Biochemist: How does a nanobody grip a site where acidic side chains sit right beside hydrophobic ones? Covering nonpolar surface is favorable, but taking water away from a carboxylate is costly unless it gets a partner. Our target is an archaeal ABM domain-containing protein.

Target sequence: MRLTYIEIVKQKVISSRPLGKSMYCRVNHIQFEASKGDEIMELLESKRATMEALPGIQSICTIVTGEGEITSFAVYDTKDNFDAAAAEVGKIMGGFAAYFTAPPVSKEGPAIFNL

Starting nanobody: EVQLVESGGGLVQAGGSLRLFCAASGFPVSARLVAWLRQAPGKRREWVADILNRDLTNYADSVKDRFTISRDNAKNTVSLQMNSLKPEDTAIYFCARPERLEGGVFPRNEDEFDYWGQGTQVTVSS

Predicted starting complex, target first:
């Protein structure tokens, strides 16, 4: 079977595309007793080194979304590393559990756009 | 009932310092965004500084590095330390808070604040 030049070029373009590893992310929405904001900030800082050491961690950004409300975004380089970090992430979240006023709401998934 | 009462205003010479206090009742200052605003003669109230927690403080550019907002949770007060005062800092200073913080967008316009103290006069002479 002989491919035309156009078909060869199309196949080269498809095969030369980086088969990108999608980064893998977690979003947590956390509600806590609004008067405990200072303690939450101190606890976050106390976990900085532990968070920096998570397998494949690229970024963690935690934002204030209201009084007694924060939302955290964590970006991992691969899903394999995301999975490898799961036990340690559970321990980190366990350190915050006494402050929760509702169960955390979590979503996870592959990144489809990243700069 | 939410109440805010300012104190500590007065007359001071340029380059001097004052510390304002905002005594809150009806809510813990640790649980709410509390702000200072000021009103110069003939002007609307302008936002000066705010605090949501110890490490989340913001300042207007005109007062940055000269003013420090802080709070004492045990006394339920918010303070504004004002250093290197200038005549343009002359105003009635108010503490205020919104009914609630709308997401992560901190209010800047006086119309976004729901509770106000009576204000305390600060006059900076040259």
């Amino acid at each position: 079977m002989r491919l035309t030049y156009i078909e060869i070029v199309k196949q080269k373009v498809i095969s030369s595309r980086p088969l990108g590893k999608s980064m893998y992310c977690r979003v947590n929405h956390i509600q806590f007793e609004a008067s405990k904001g200072d303690e939450i900030m101190e606890l976050l800082e106390s976990k900085r080194a532990t968070m920096e050491a998570l397998p494949g961690i690229q970024s963690i950004c935690t934002i204030v979304t209201g009084e007694g409300e924060i939302t955290s975004f964590a970006v991992y380089d691969t899903k394999d590393n995301f999975d490898a970090a799961a036990a340690e992430v559970g321990k980190i979240m366990g350190g915050f559990a006494a402050y929760f006023t509702a169960p955390p709401v979590s979503k996870e998934g592959p990144a489809i756009f990243n700069l | 009932e939410v109440q805010l009462v300012e104190s500590g205003g007065g007359l001071v010479q340029a380059g001097g310092s004052l510390r304002l206090f905002c005594a809150a009742s009806g809510f813990p200052v640790s649980a709410r965004l509390v702000a200072w605003l000021r009103q110069a003669p003939g002007k609307r109230r302008e936002w000066v500084a705010d605090i949501l927690n110890r490490d989340l403080t913001n300042y207007a550019d005109s007062v940055k590095d000269r003013f420090t907002i802080s709070r004492d949770n045990a006394k339920n007060t918010v303070s504004l330390q004002m250093n290197s005062l200038k005549p343009e800092d002359t105003a009635i200073y108010f503490c205020a808070r919104p009914e609630r913080l709308e997401g992560g967008v901190f209010p800047r316009n006086e119309d976004e604040f729901d509770y106000w103290g009576q204000g305390t006069q600060v006059t900076v002479s040259s």

Structural biologist: Every structure and binding effect here is a computational prediction, with no experimental measurement behind it. Numbering runs sequentially along each chain. The target's site comprises helical G37, D38 and M41, strand residues V64, T65 and G66, and loop residues A34, S35 and E67.

Biochemist: In the binder's CDR2, N53 rests against target M41. What does N53D do?

Structural biologist: Predicted binding is much weaker, and the candidate has no reliable placement on the target. A likely reason is that the new negative charge lands beside the target's nonpolar M41 and acidic D38.

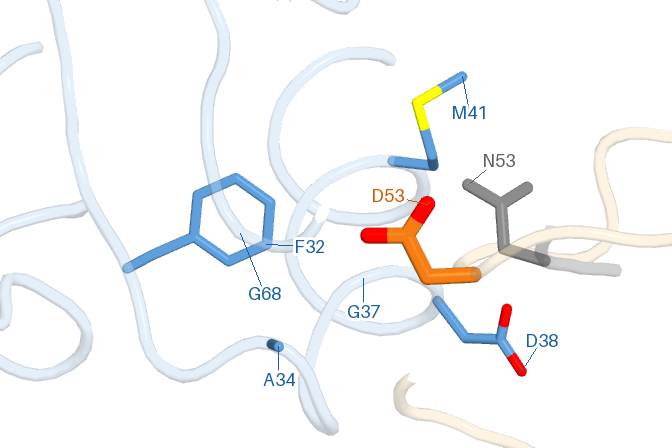
N53D laid onto the earlier pose, with the old side chain gray, the new one orange, and target residues including D38 and M41 blue. Here and below, any dashes link polar atoms that lie close in one sampled model; a bond that most other predictions lack is treated as absent in the text.

Biochemist: And R100N in CDR3, where the arginine only grazes target E67?

Structural biologist: It is predicted to impair binding severely, leaving the bound arrangement uncertain. So slight a contact hardly explains that, though positive charge may help near an acidic surface.

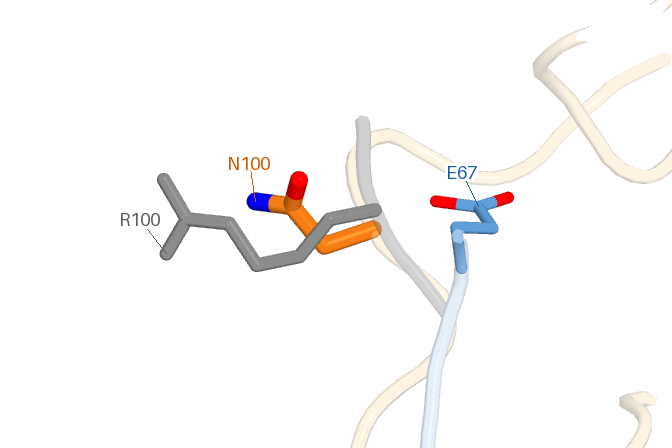
Binder replacement R100N with target E67.

Biochemist: Binder D55, in CDR2, has no consistent contact with the target. What about D55S?

Structural biologist: Predicted binding is stronger, and this becomes the working design. Serine makes no lasting contact either, but binder R54 now lies against target D38, as does binder N53. Removing a negative charge may ease the loop's approach to the acidic helix.

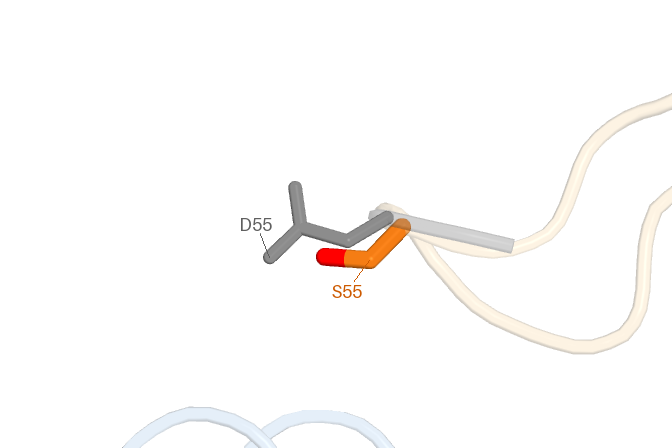
Binder replacement D55S, with no target residue near enough to draw.

Biochemist: In CDR1, A31 sits against target A34 and S35. How does A31V fare?

Structural biologist: It gives weaker predicted binding. Valine touches the same residues, and binder N53 regains contact with target M41, so the contacts don't explain the loss. Perhaps a branched side chain fits less comfortably against this loop.

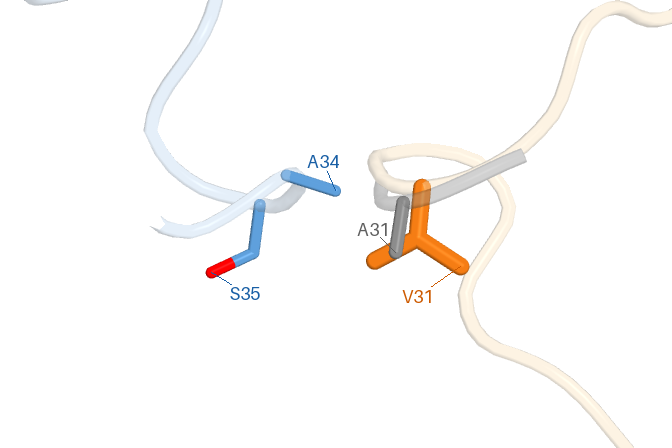
Binder replacement A31V with target A34 and S35.

Biochemist: Take E102S with G104W in CDR3. E102 has no regular partner, while G104 brushes target V64 and T65.

Structural biologist: Together they are predicted to impair binding greatly, and no dependable complex emerges. Tryptophan may crowd the target's strand, but neither replacement is tested alone.

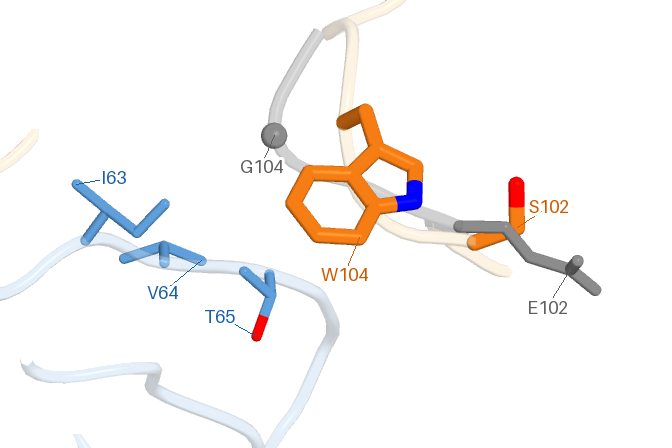
Binder replacements G104W and E102S with target I63, V64 and T65.

Biochemist: What about N53T with G104S? Binder N53 leans on target D38, and G104 has that light contact with the strand.

Structural biologist: Predicted binding is far weaker. T53 meets target G37 and M41, while S104 has no persistent contact. Threonine's branching or the loss of glycine's flexibility could be responsible; the pair doesn't separate them.

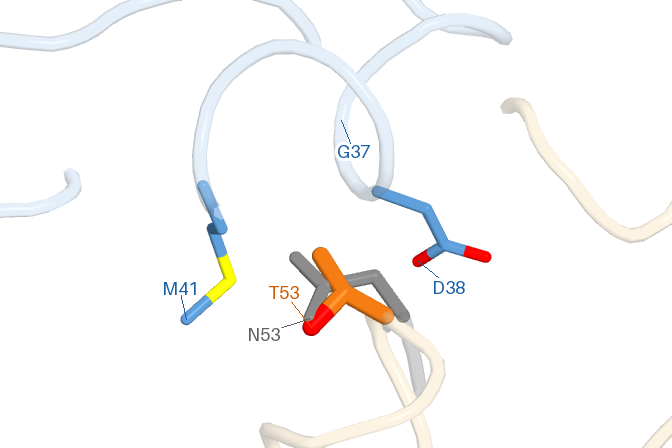
Binder replacement N53T with target G37, D38 and M41.

Biochemist: S30 in CDR1 lies against target S35. What happens with S30F?

Structural biologist: The candidate is predicted to bind much more weakly and cannot be positioned with confidence. An aromatic ring is probably too bulky for this spot beside a polar loop.

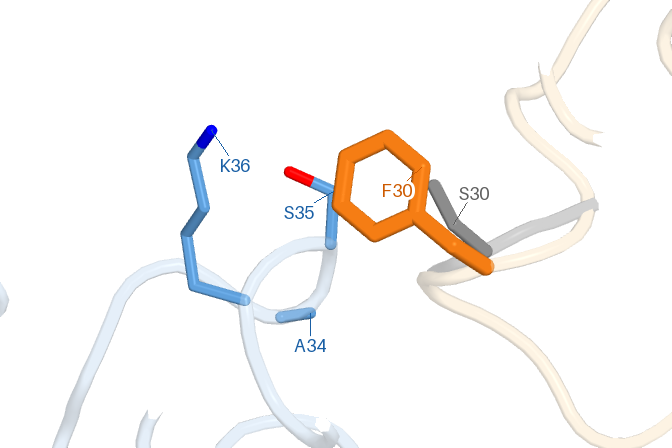
S30F laid onto the earlier pose, with target A34, S35 and K36.

Biochemist: Binder R54 forms salt bridges with target D38 and E42, and also presses against D38 and hydrogen-bonds to it through the backbone. What does R54S do?

Structural biologist: It is predicted to impair binding. Serine keeps the backbone bond and adds another hydrogen bond to D38, but the packing and salt bridges go. A long, positive side chain seems to suit this acidic patch better.

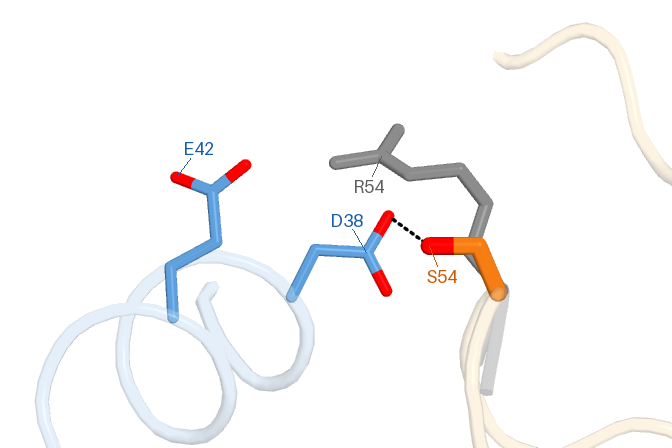
Binder replacement R54S with target D38 and E42.

Biochemist: Suppose S30N comes with L101H. Binder S30 touches target S35; L101, in CDR3, covers target G66 and E67 and makes a backbone hydrogen bond to E67.

Structural biologist: Predicted binding weakens sharply, with no trustworthy geometry to inspect. The more polar histidine may not reproduce leucine's fit, although S30N could contribute too.

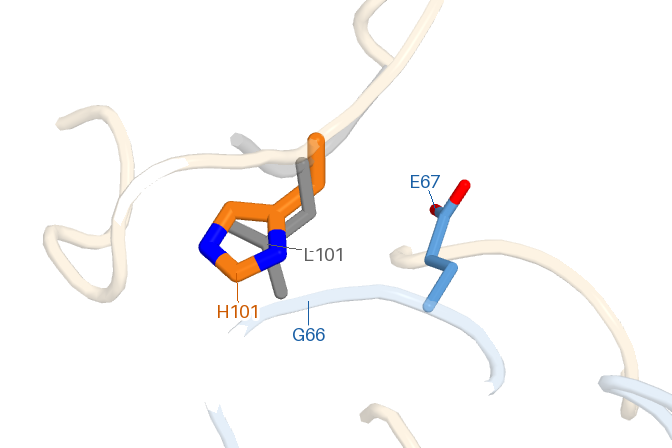
Binder replacement L101H with target G66 and E67.

Biochemist: And N53G, at the binder position that rests on target D38?

Structural biologist: Here predicted binding is weaker. Glycine scarcely reaches D38, which suggests that this position needs a side chain to fill the space beside the helix.

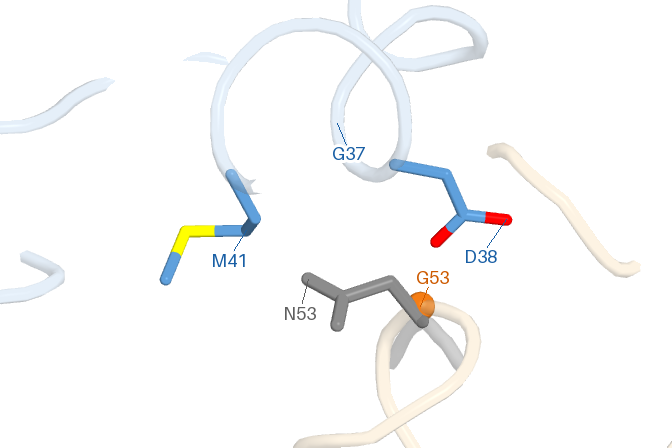
Binder replacement N53G with target G37, D38 and M41.

Biochemist: How about L52W with G104F? L52, in CDR2, skims target V64 and E67, and binder G104 skims V64 and T65.

Structural biologist: The pair is predicted to impair binding heavily, and the docking becomes uncertain. Two large rings may not fit along the strand, though either alone might be the cause.

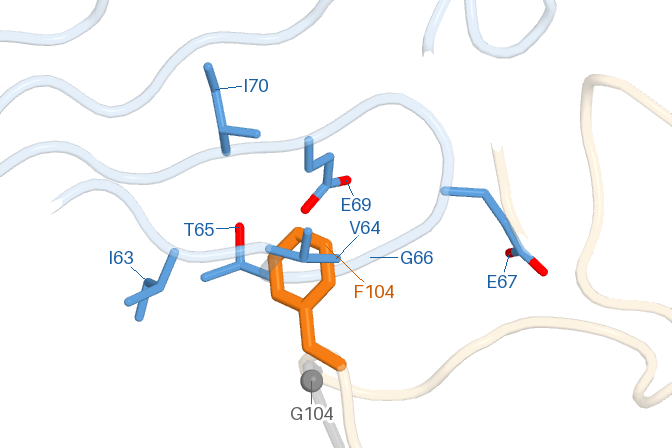
G104F laid onto the earlier pose, with target residues including V64, T65, G66 and E67.

Biochemist: G103 in CDR3 lightly touches target T65 and G66. What comes of G103A?

Structural biologist: Much weaker predicted binding, without a well-defined complex. Alanine adds only a methyl group, so I infer either very little room or a backbone shape that favors glycine.

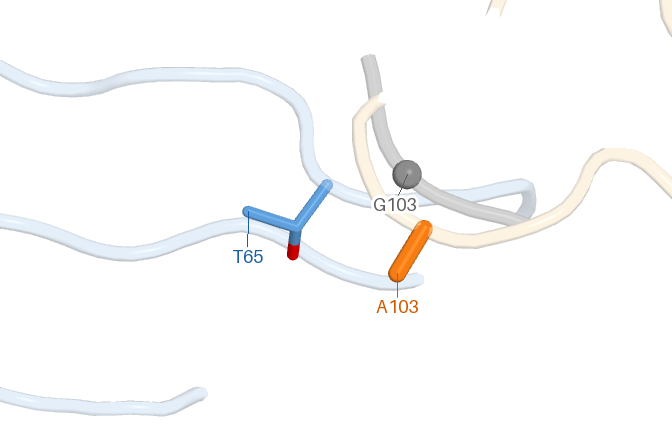
Binder replacement G103A with target T65.

Biochemist: Consider L56E with L101I. L56, in CDR2, now just reaches target V64, while binder L101 lies over G66 and E67 with its backbone bond.

Structural biologist: Binding is predicted to be far weaker, and the new contacts can't be assigned reliably. Glutamate brings negative charge toward an acidic site, and isoleucine moves a branch next to the backbone. Either could matter.

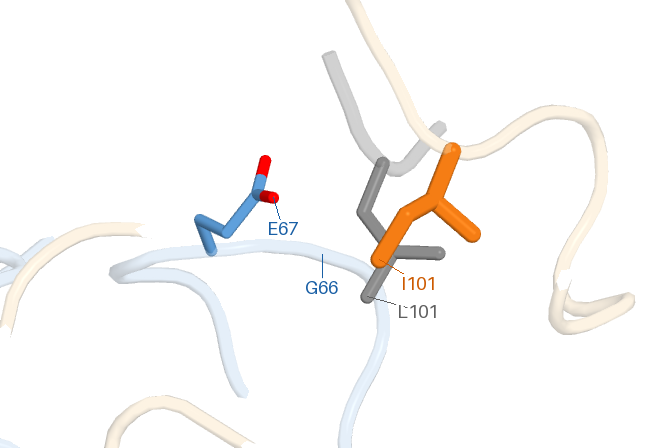
L101I laid onto the earlier pose, with target G66 and E67.

Biochemist: What of T57I with R100K? T57, in CDR2, has no stable target contact, and binder R100 grazes target E67.

Structural biologist: Predicted binding is about the same, so neither is kept. I57 finds no partner, and K100 grazes E67 as arginine did. Unlike asparagine, lysine preserves the charge, which may be why it is tolerated.

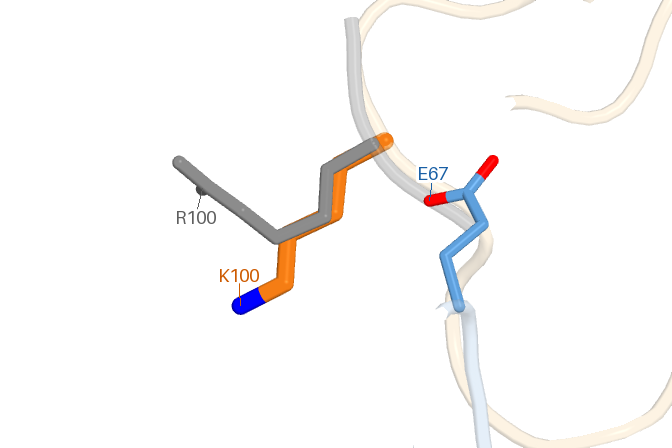
Binder replacement R100K with target E67.

Biochemist: L33 in CDR1 hydrogen-bonds to target E67 through its backbone. What does L33N give?

Structural biologist: A large loss in predicted binding, and no convincing placement. A backbone bond doesn't explain a side-chain preference, but leucine may support the loop shape that presents it.

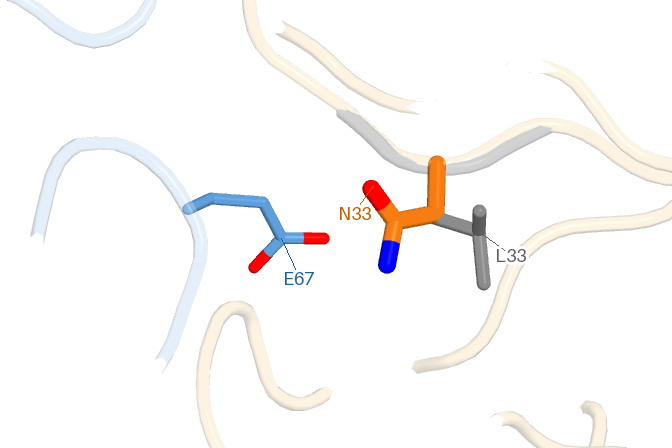
L33N laid onto the earlier pose, with target E67.

Biochemist: And N53W with R54K? Both binder residues lie against target D38, and R54 has its backbone bond plus salt bridges to D38 and E42.

Structural biologist: This candidate is predicted to improve binding and becomes the working design. W53 spreads across target F32, G37, M41, V64 and I70, and binder L52 settles against E67. K54 keeps the packing and backbone bond to D38, without the salt bridges. Burying nonpolar surface plausibly helps, but the two replacements' contributions aren't separated.

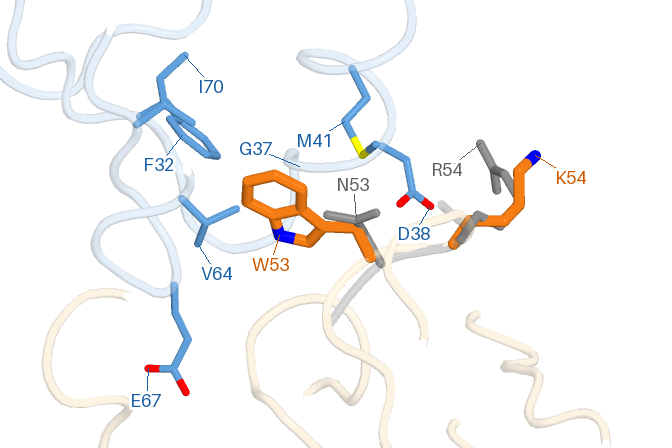
Binder replacements N53W and R54K with target F32, G37, D38, M41, V64, E67 and I70.

Biochemist: Binder R100 still only brushes target E67. What does R100K do alone in this background?

Structural biologist: It leaves predicted binding essentially unchanged, and arginine stays. Lysine makes the same faint contact, consistent with charge mattering more than the exact side chain.

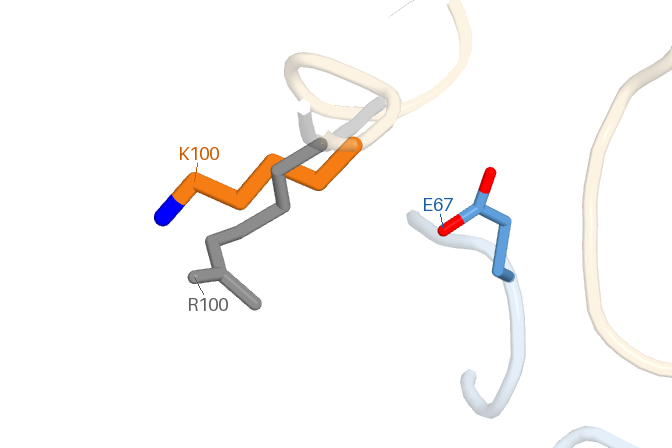
Binder replacement R100K shown with target E67.

Biochemist: What about W53L, where the binder's tryptophan touches target F32, G37, M41, V64 and I70?

Structural biologist: Predicted binding is stronger, so leucine enters the working design. It contacts only target G37 and M41, and binder L52 loses its packing against E67. The contacts alone don't explain the gain; leucine may cover the helix with less strain than a large, rigid ring.

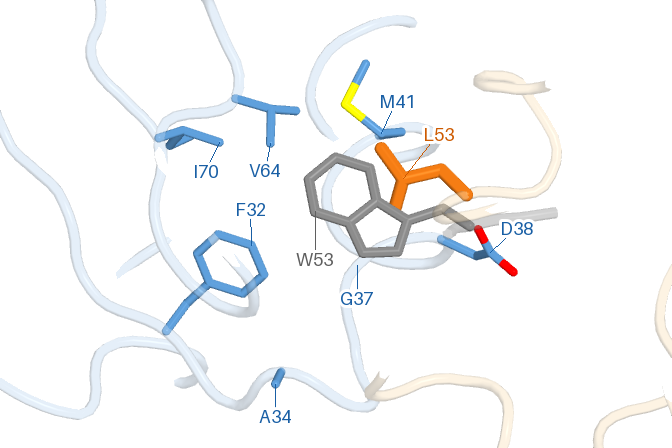
Binder replacement W53L with target residues including F32, G37, M41, V64 and I70.

Biochemist: Which design comes out best overall?

Structural biologist: The one carrying N53L, R54K and D55S, all in CDR2. Its predicted binding is much stronger than the starting nanobody's, with moderate confidence in the modelled interface.

Its sequence is: EVQLVESGGGLVQAGGSLRLFCAASGFPVSARLVAWLRQAPGKRREWVADILLKSLTNYADSVKDRFTISRDNAKNTVSLQMNSLKPEDTAIYFCARPERLEGGVFPRNEDEFDYWGQGTQVTVSS

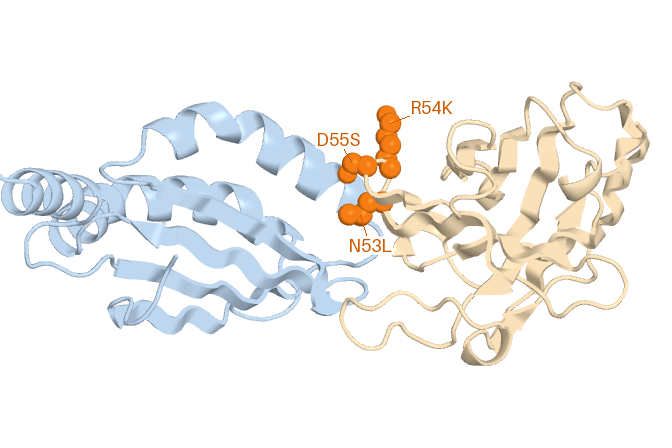
The whole final complex, with the target pale blue, the binder pale orange, and side chains that differ from the start as orange spheres.

Biochemist: So what does this target want from a binder?

Structural biologist: The predictions favor a medium-sized hydrophobic side chain at binder position 53, over target G37 and M41, with polar partners for the acids on either side. Target D38 takes a backbone hydrogen bond from binder K54 and a salt bridge from framework R71. Target E67 takes a salt bridge from binder R32, a backbone bond from L33 and packing from L101. The binder's small S30 and A31 fit against the target's A34 and S35 loop, with S30 hydrogen-bonding to the backbone of S35.

On the binder, they also favor positive side chains at 54 and 100, neutral serine over aspartate at 55, leucine at 33 and glycine at 103. Keeping L101 and G104 looks prudent, although those change only in paired replacements, and the roles of R32 and R71 rest on modelled contacts alone. They argue against negative charge at 53 or 55, stripping away the side chain at 53, and added bulk at 30, 31 or the CDR3 glycines facing the target's strand.